# A minibinder against a DUF6036 domain-containing protein

The target is a DUF6036 domain-containing protein from Actinomycetes. The surface the binder covers combines acidic side chains on strands and a helix with neighboring loops that expose nonpolar groups and backbone. The 66-residue minibinder meets it with its first and third helices. All structures and binding outcomes here are computational predictions, and none comes from an assay.

Target sequence: MTRQQLAHLLRRACAVVGDVDVLVLGSQSILGSFDENELPPQATASQEADIAFVNDPARDKADHVDVAIGEMSDFHRSNGVYAEGVHIDTAILPNGWRDRLVSWTVESSRPAKPRFLEPHDLAVAKLAAGREKDKAFVAALIRSGLLDVGVIQARVLLLPEETDPRIGQRIAAWLNYYGAGNHSS

Starting binder: MSFAAYKEAKRKHRELLRRLLEAPSGEEARRLIREFARELEGEDAREEFARFLRAYAPILEKILAR

Predicted starting complex, target first:
Amino acid sequence: MTRQQLAHLLRRACAVVGDVDVLVLGSQSILGSFDENELPPQATASQEADIAFVNDPARDKADHVDVAIGEMSDFHRSNGVYAEGVHIDTAILPNGWRDRLVSWTVESSRPAKPRFLEPHDLAVAKLAAGREKDKAFVAALIRSGLLDVGVIQARVLLLPEETDPRIGQRIAAWLNYYGAGNHSS
Amino acid sequence: MSFAAYKEAKRKHRELLRRLLEAPSGEEARRLIREFARELEGEDAREEFARFLRAYAPILEKILAR
């Protein structure tokens, strides 16, 4: 999706739940750091924005987002994009990710105050998920010069201790293969 | 529950909602919900489904009244 579409979605999400402190997770988090004209097609293909509210202990705000602006909502039909309400505690993210969050100043998102995953933390989350589309997303950003393999490697070392160690090992192996130039498109 | 598993659960809920909106009767809609519930595996999947049902309750009441 575009930054304008995401800004419209974020403004509506914050109006629906009565909270401006929204966090963007998942692939569309990349739009916090780059506009869609800087990104490869694989990075902007999704119509779905994964969003969480920092203050959502009962998960009610995530549920309201799904009903009001989720897939098959009137908002989705009218705008061609939709949200999915998610929870911070479901994400596999490197320690310190909260301190690396990116803000933007896109006027059309006001009064929303969205924050986005830093691109290398996003890359680790995608590689932890490990679907072929997630790897393709990260690989496209690396090929475009928007991600640094060395920074991703360093962030993998910051995964929480309770993370399944096979996740970090799989990511490290994929990065070593890709970093050595032995990857195929 | 992992982020990927959470997202997959939500994808399945959206597919169920599509089938419920297309259901010809409240009885068929009840059958679809019961069938979906029987196929859930684990406490996390059941909890997420319960949240889906609560969040969509106004829409589901209209569907089930058909």
């Amino acid at each position: 999706m575009t930054r304008q579409q995401l800004a419209h979605l974020l403004r509506r999400a914050c109006a629906v739940v009565g909270d401006v402190d929204v966090l963007v997770l998942g692939s569309q988090s990349i739009l916090g750091s780059f506009d869609e004209n800087e990104l490869p097609p694989q990075a902007t293909a999704s119509q779905e924005a994964d969003i969480a509210f920092v203050n959502d202990p009962a998960r009610d705000k995530a549920d309201h987002v799904d009903v009001a602006i989720g897939e098959m909502s009137d908002f989705h039909r009218s705008n061609g994009v939709y949200a999915e309400g998610v929870h911070i505690d479901t994400a596999i993210l490197p320690n310190g990710w909260r301190d690396r969050l990116v803000s933007w100043t896109v006027e059309s998102s006001r009064p929303a105050k969205p924050r986005f995953l830093e691109p290398h933390d996003l890359a680790v989350a995608k590689l932890a998920a490990g679907r072929e589309k997630d790897k393709a997303f990260v690989a496209a950003l690396i090929r475009s010069g928007l991600l640094d393999v060395g920074v991703i490697q360093a962030r993998v070392l910051l995964l929480p201790e309770e993370t399944d160690p096979r996740i970090g090992q799989r990511i490290a192996a994929w990065l070593n293969y890709y970093g050595a130039g032995n990857h195929s498109s | 529950m992992s982020f990927a598993a959470y997202k997959e659960a939500k994808r399945k809920h959206r597919e169920l909602l599509r089938r419920l909106l297309e259901a010809p009767s409240g009885e068929e809609a009840r059958r679809l919900i019961r069938e979906f519930a029987r196929e859930l595996e684990g406490e996390d999947a059941r909890e997420e489904f319960a949240r889906f049902l609560r969040a969509y309750a106004p829409i589901l009441e209209k569907i089930l009244a058909r």

Each variant is compared with its parent, the best design up to that point. Substitutions are always in the binder.

## Along helix 3

Q: Would Tyr56→Ile hurt how this binder sticks to the target?

A: Yes, it is predicted to hurt badly. Tyr56 hydrogen-bonds to the backbone of target Asp66 and rests against target Val67. With isoleucine, the binder finds no reliable placement. The shorter side chain has no hydroxyl, so both reach and hydrogen bonding may matter here. Tyr56 stays.

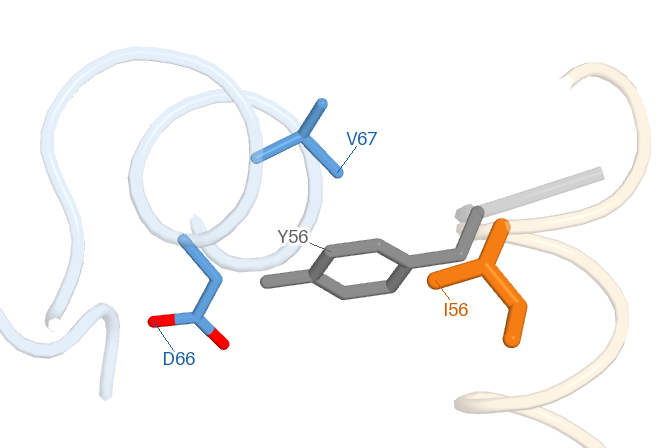
Tyr56→Ile beside target Asp66 and Val67, with the old side chain gray, the new one orange and target residues blue. Each close-up shows one of several predicted models, with close polar atoms joined by dashes; only those that persist from model to model count as bonds in the text.

Q: After Ala45→Lys, does the binder attach better?

A: No, it is expected to attach about as before. Neither residue keeps a contact with the target. Binder Tyr6 loses its contacts with target His87, at no evident cost. The parent is unchanged.

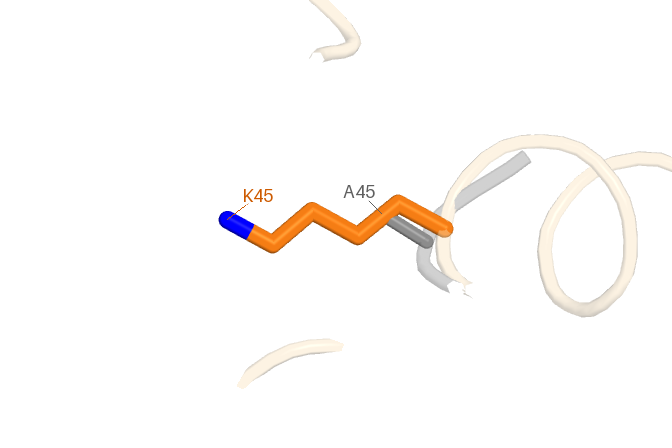
Ala45→Lys, with no target residue close enough to draw.

## The N-terminal end and the target loop

Q: If Tyr6→Phe and His13→Asn are made together, does binding suffer?

A: No, predicted binding improves. Phe6 keeps the ring against target Val86, His87 and Thr90, while giving up tyrosine's hydrogen bonds to target His87 and the Gly85 backbone. Position 13 makes no lasting contact before or after. This variant alone cannot assign the credit, and both substitutions carry forward.

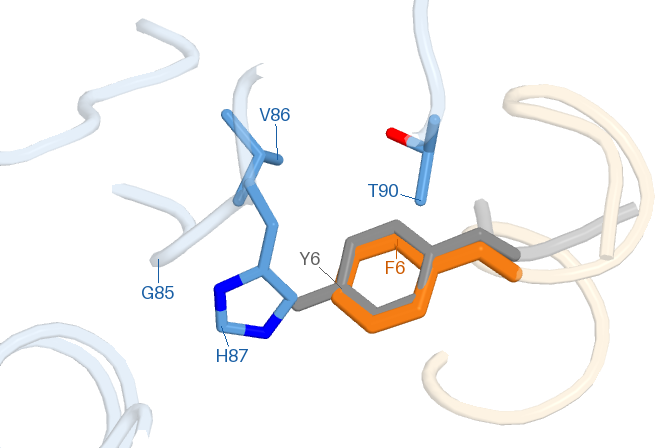
Tyr6→Phe beside target Gly85, Val86, His87 and Thr90.

Q: If the parent acquires Ser2→His, which way does binding move?

A: Upward, by prediction. In the binder's opening loop, Ser2 only grazes target Thr90, whereas histidine also brushes target Ile92. Meanwhile, binder Glu48 loses its salt bridge to target Arg59. These small changes do not clearly explain the gain. His2 joins the parent.

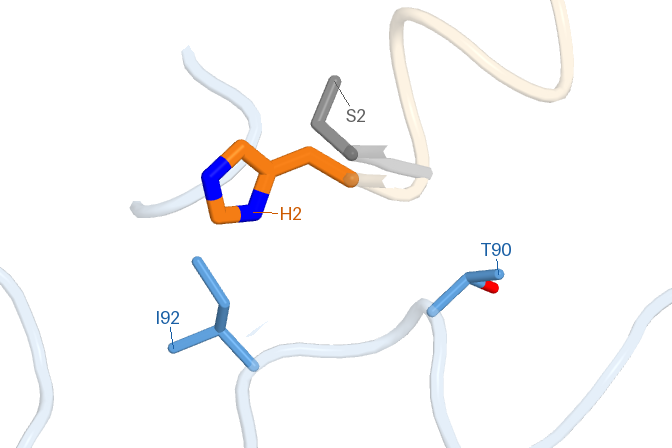
Ser2→His near target Thr90 and Ile92.

## Across both contact helices

Q: Would Arg18→Lys together with Arg51→Lys hurt binding?

A: Yes, the predicted loss is large. On helix 1, Lys18 lies against target Met72 as arginine does. On helix 3, Lys51 keeps the salt bridge to target Asp63 and the hydrogen bond to the Arg59 backbone, but loses those to target Asp60 and the Ala58 backbone. Binder Arg14 also loses its bridge to target Glu48.

Arginine's broad guanidinium group can engage more partners than lysine's amine. That points to position 51, though neither substitution is tested alone. Both arginines stay.

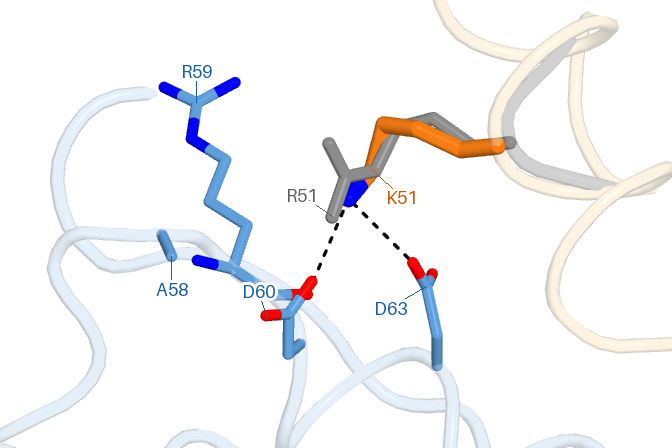
Arg51→Lys beside target Ala58, Arg59, Asp60 and Asp63.

Q: Does Phe6→Ile make the binder attach better?

A: No, it is predicted to attach far less well. Isoleucine loses the ring's packing against target Val86, His87 and Thr90 and only skims target Arg59. Binder Phe3 also loses its backbone hydrogen bond with target Thr90, and binder Lys7 its bridge to target Glu48. A branched aliphatic group apparently cannot replace a flat ring here. Phe6 stays.

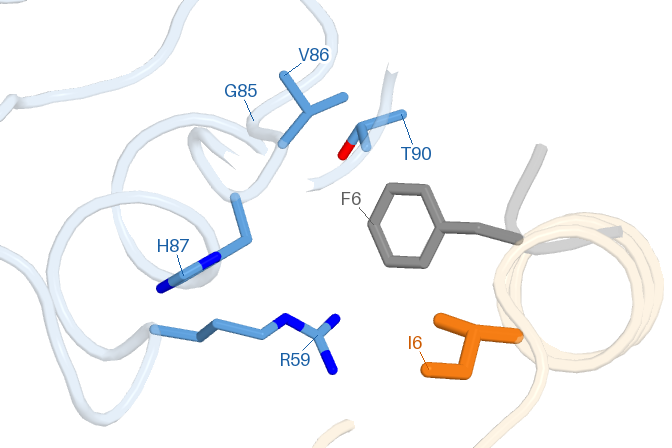
Phe6→Ile with target Arg59, Gly85, Val86, His87 and Thr90.

Q: If Ile59→Leu is made, does binding suffer?

A: No, computed binding improves. Ile59, on helix 3, lightly touches target Val67, and leucine has no steady target contact, so contacts do not explain the result. Leucine generally suits helices better and may stabilize this one. Leu59 carries forward.

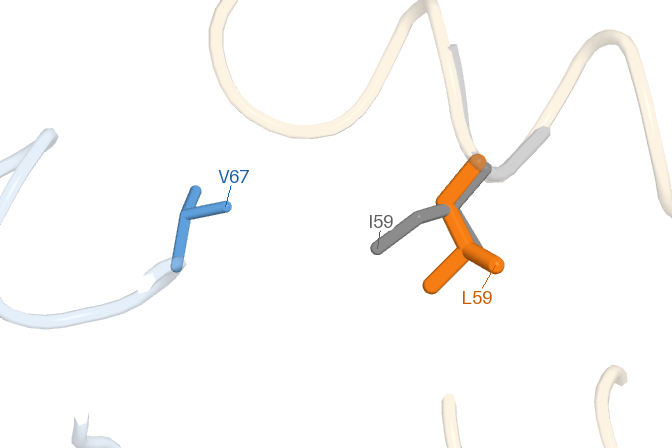
Ile59→Leu near target Val67.

## The face of helix 1

Q: Which way does binding move with Lys10→Tyr?

A: Sharply downward, in the prediction. Lys10 forms a salt bridge with target Asp66, lies along target Glu84 and hydrogen-bonds to the target's Gly85 backbone. With tyrosine, no dependable bound arrangement emerges. A bulky, neutral ring probably fits poorly where a flexible, positive chain meets acidic partners. Lys10 stays.

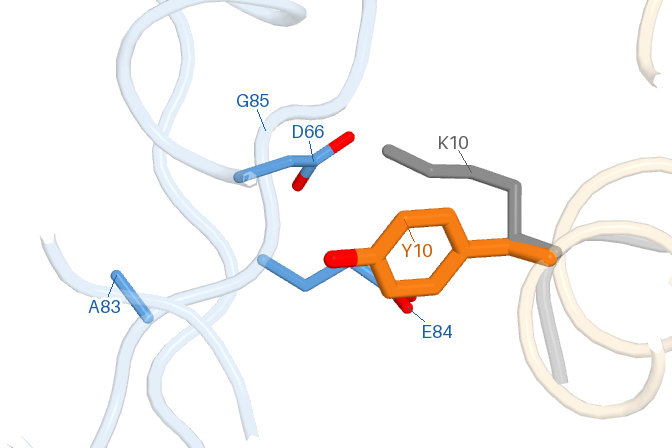
Lys10→Tyr laid onto the parent's pose, with target Asp66, Ala83, Glu84 and Gly85.

Q: Would Phe6→Tyr hurt the binder's hold?

A: Yes, it is predicted to hurt. The ring keeps its packing partners and regains hydrogen bonds to target His87 and the Gly85 backbone. Those bonds may not repay the cost of taking the hydroxyl out of water. Because Asn13 remains, this comparison isolates the preference for Phe6, which is retained.

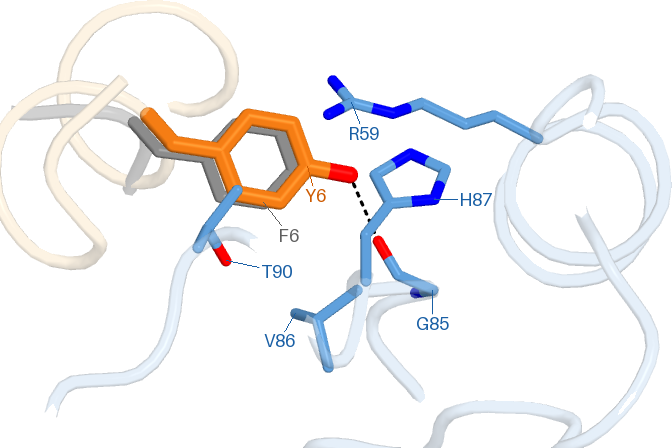
Phe6→Tyr with target Arg59, Gly85, Val86, His87 and Thr90.

Q: After Phe6→Leu and Lys10→Tyr, does the binder attach better?

A: No, modelled attachment is far weaker. The binder takes a different pose, in which both positions leave their former partners. Tyr10 lies against target Pro165 and Gln169, and Leu6 just reaches Gln169. Lys10→Tyr is already damaging alone, so leucine's share is unknown. Neither is kept.

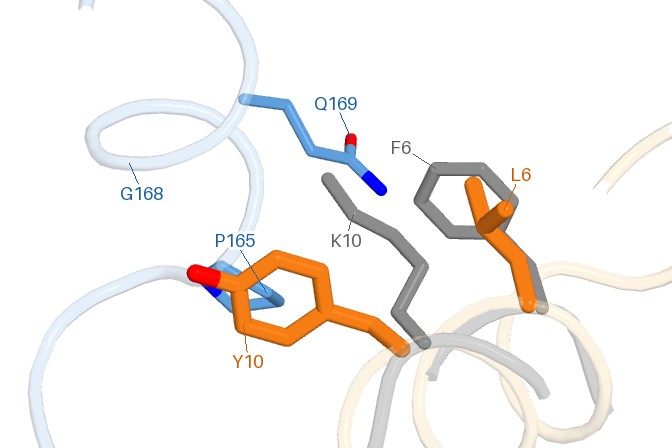
Lys10→Tyr and Phe6→Leu near target Pro165, Gly168 and Gln169, with the parent laid onto the new pose.

Q: If Lys7→Trp is made, does binding suffer?

A: Yes, predicted binding suffers greatly. Lys7 forms salt bridges with target Glu48, Asp50 and Glu84. Tryptophan leans on target Glu84 and Val86 but offers no charge, and binder His2 and Phe3 lose packing contacts. Added bulk seems a poor exchange for charge pairing in this acidic cluster. Lys7 stays.

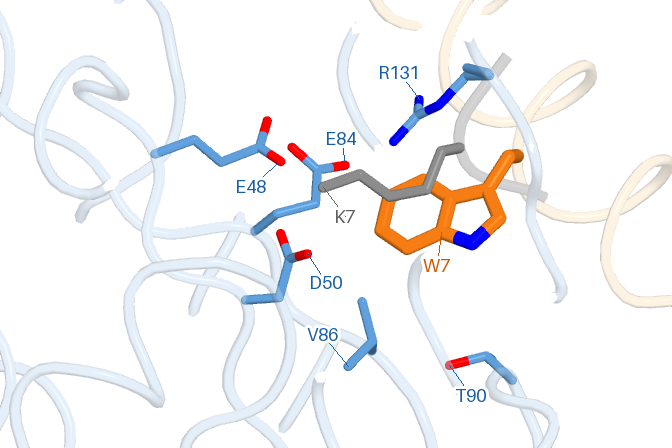
Lys7→Trp among target Glu48, Asp50, Glu84, Val86, Thr90 and Arg131.

Q: If the parent acquires Phe6→Asn, where does binding go?

A: Steeply downward, by prediction. Small, polar asparagine leaves target Val86, His87 and Thr90 and makes only glancing contact with target Arg59. Binder Arg51 also loses its bridge to target Asp60. As with isoleucine, the missing aromatic surface is the likely cause. Phe6 stays.

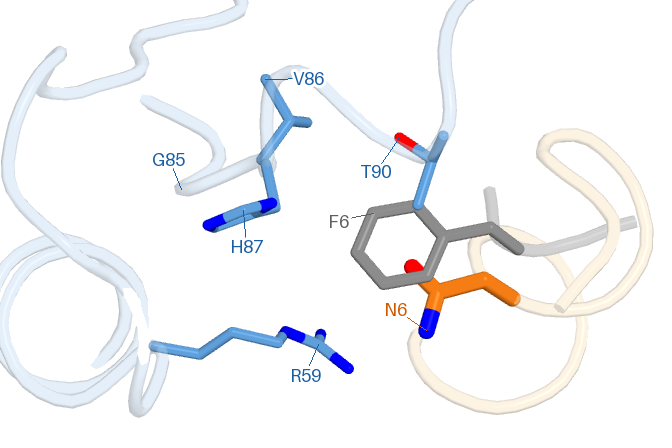
Phe6→Asn with target Arg59, Gly85, Val86, His87 and Thr90.

## From the N-terminal tip to the acidic cluster

Q: Would His2→Leu hurt binding?

A: No, no real effect is predicted. In this parent, His2 rests against target Ile92, whereas leucine only brushes target Thr90. Neither the imidazole ring nor the Ile92 contact therefore seems essential. The parent keeps His2.

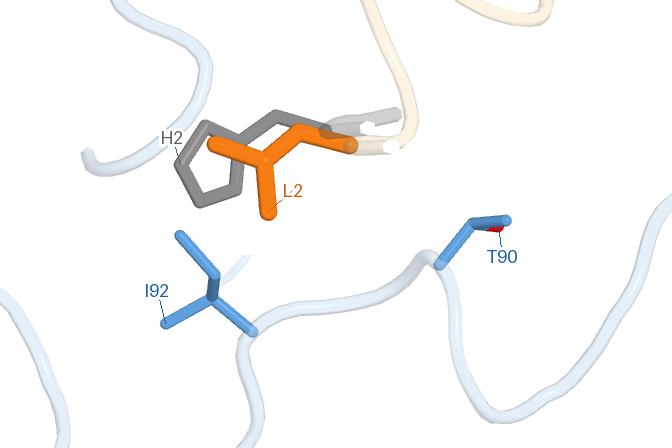
His2→Leu near target Thr90 and Ile92.

Q: With Phe3→Asp and Arg14→Asp, does the binder attach better?

A: No, it is expected to attach far less well. Phe3 covers target Asp50, Val86 and Thr90, while Arg14 forms salt bridges with target Glu48, Glu71 and Glu84. The variant cannot be placed with confidence. Repulsion between the new aspartates and the acidic surface is plausible, as is lost packing, but the two substitutions cannot be separated. Neither is kept.

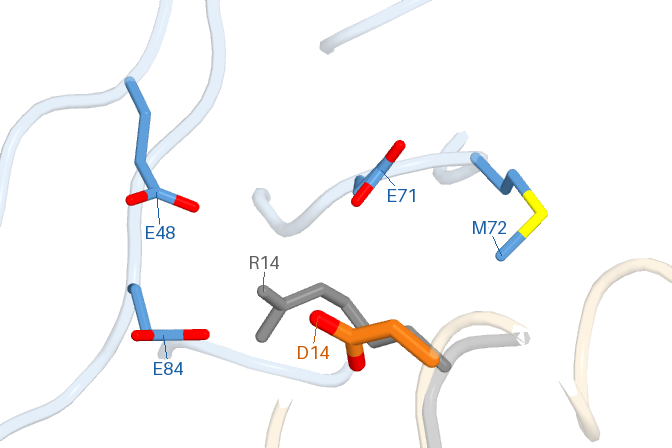
Arg14→Asp laid onto the parent's pose, with target Glu48, Glu71, Met72 and Glu84.

Q: If Phe3→Leu is made, does binding suffer?

A: Yes, computed binding suffers greatly. Leucine keeps the backbone hydrogen bond and packing with target Thr90, but loses target Asp50 and Val86. Binder Lys7 also loses its bridge to target Glu84. The ring appears to span a surface that leucine cannot. Phe3 stays.

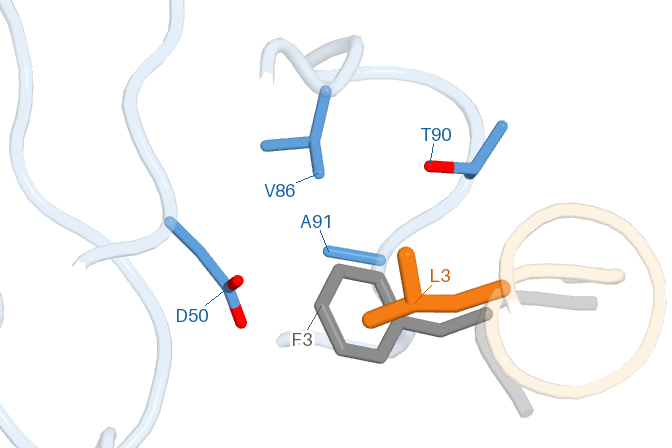
Phe3→Leu beside target Asp50, Val86, Thr90 and Ala91.

## The whole interface

The best design carries Ser2→His, Tyr6→Phe, His13→Asn and Ile59→Leu. It is predicted to bind far better than the start, with a confidently modelled interface.

Final binder: MHFAAFKEAKRKNRELLRRLLEAPSGEEARRLIREFARELEGEDAREEFARFLRAYAPLLEKILAR

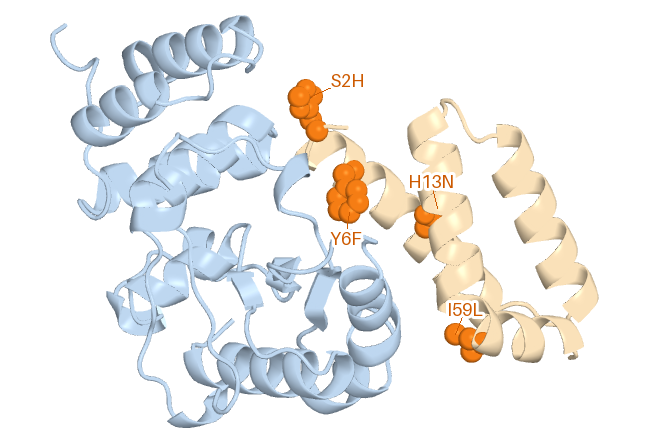
The final complex, with the target pale blue, the binder pale orange and side chains that differ from the start as orange spheres.

The predictions favor phenylalanine at binder positions 3 and 6, against the target's Val86 and Thr90 surface. Beside these rings, they favor positive side chains facing the target's acidic residues: Lys7, Lys10 and probably Arg14. On helix 3, they favor Tyr56 against target Asp66 and Val67, leucine over isoleucine at 59, and probably Arg51 beside target Asp60 and Asp63. Binder position 2 accepts histidine or leucine.

They argue against nonaromatic replacements at binder positions 3, 6 and 56, a hydroxyl on the ring at 6, bulky neutral groups at 7 or 10, and probably negative charge facing the acidic cluster.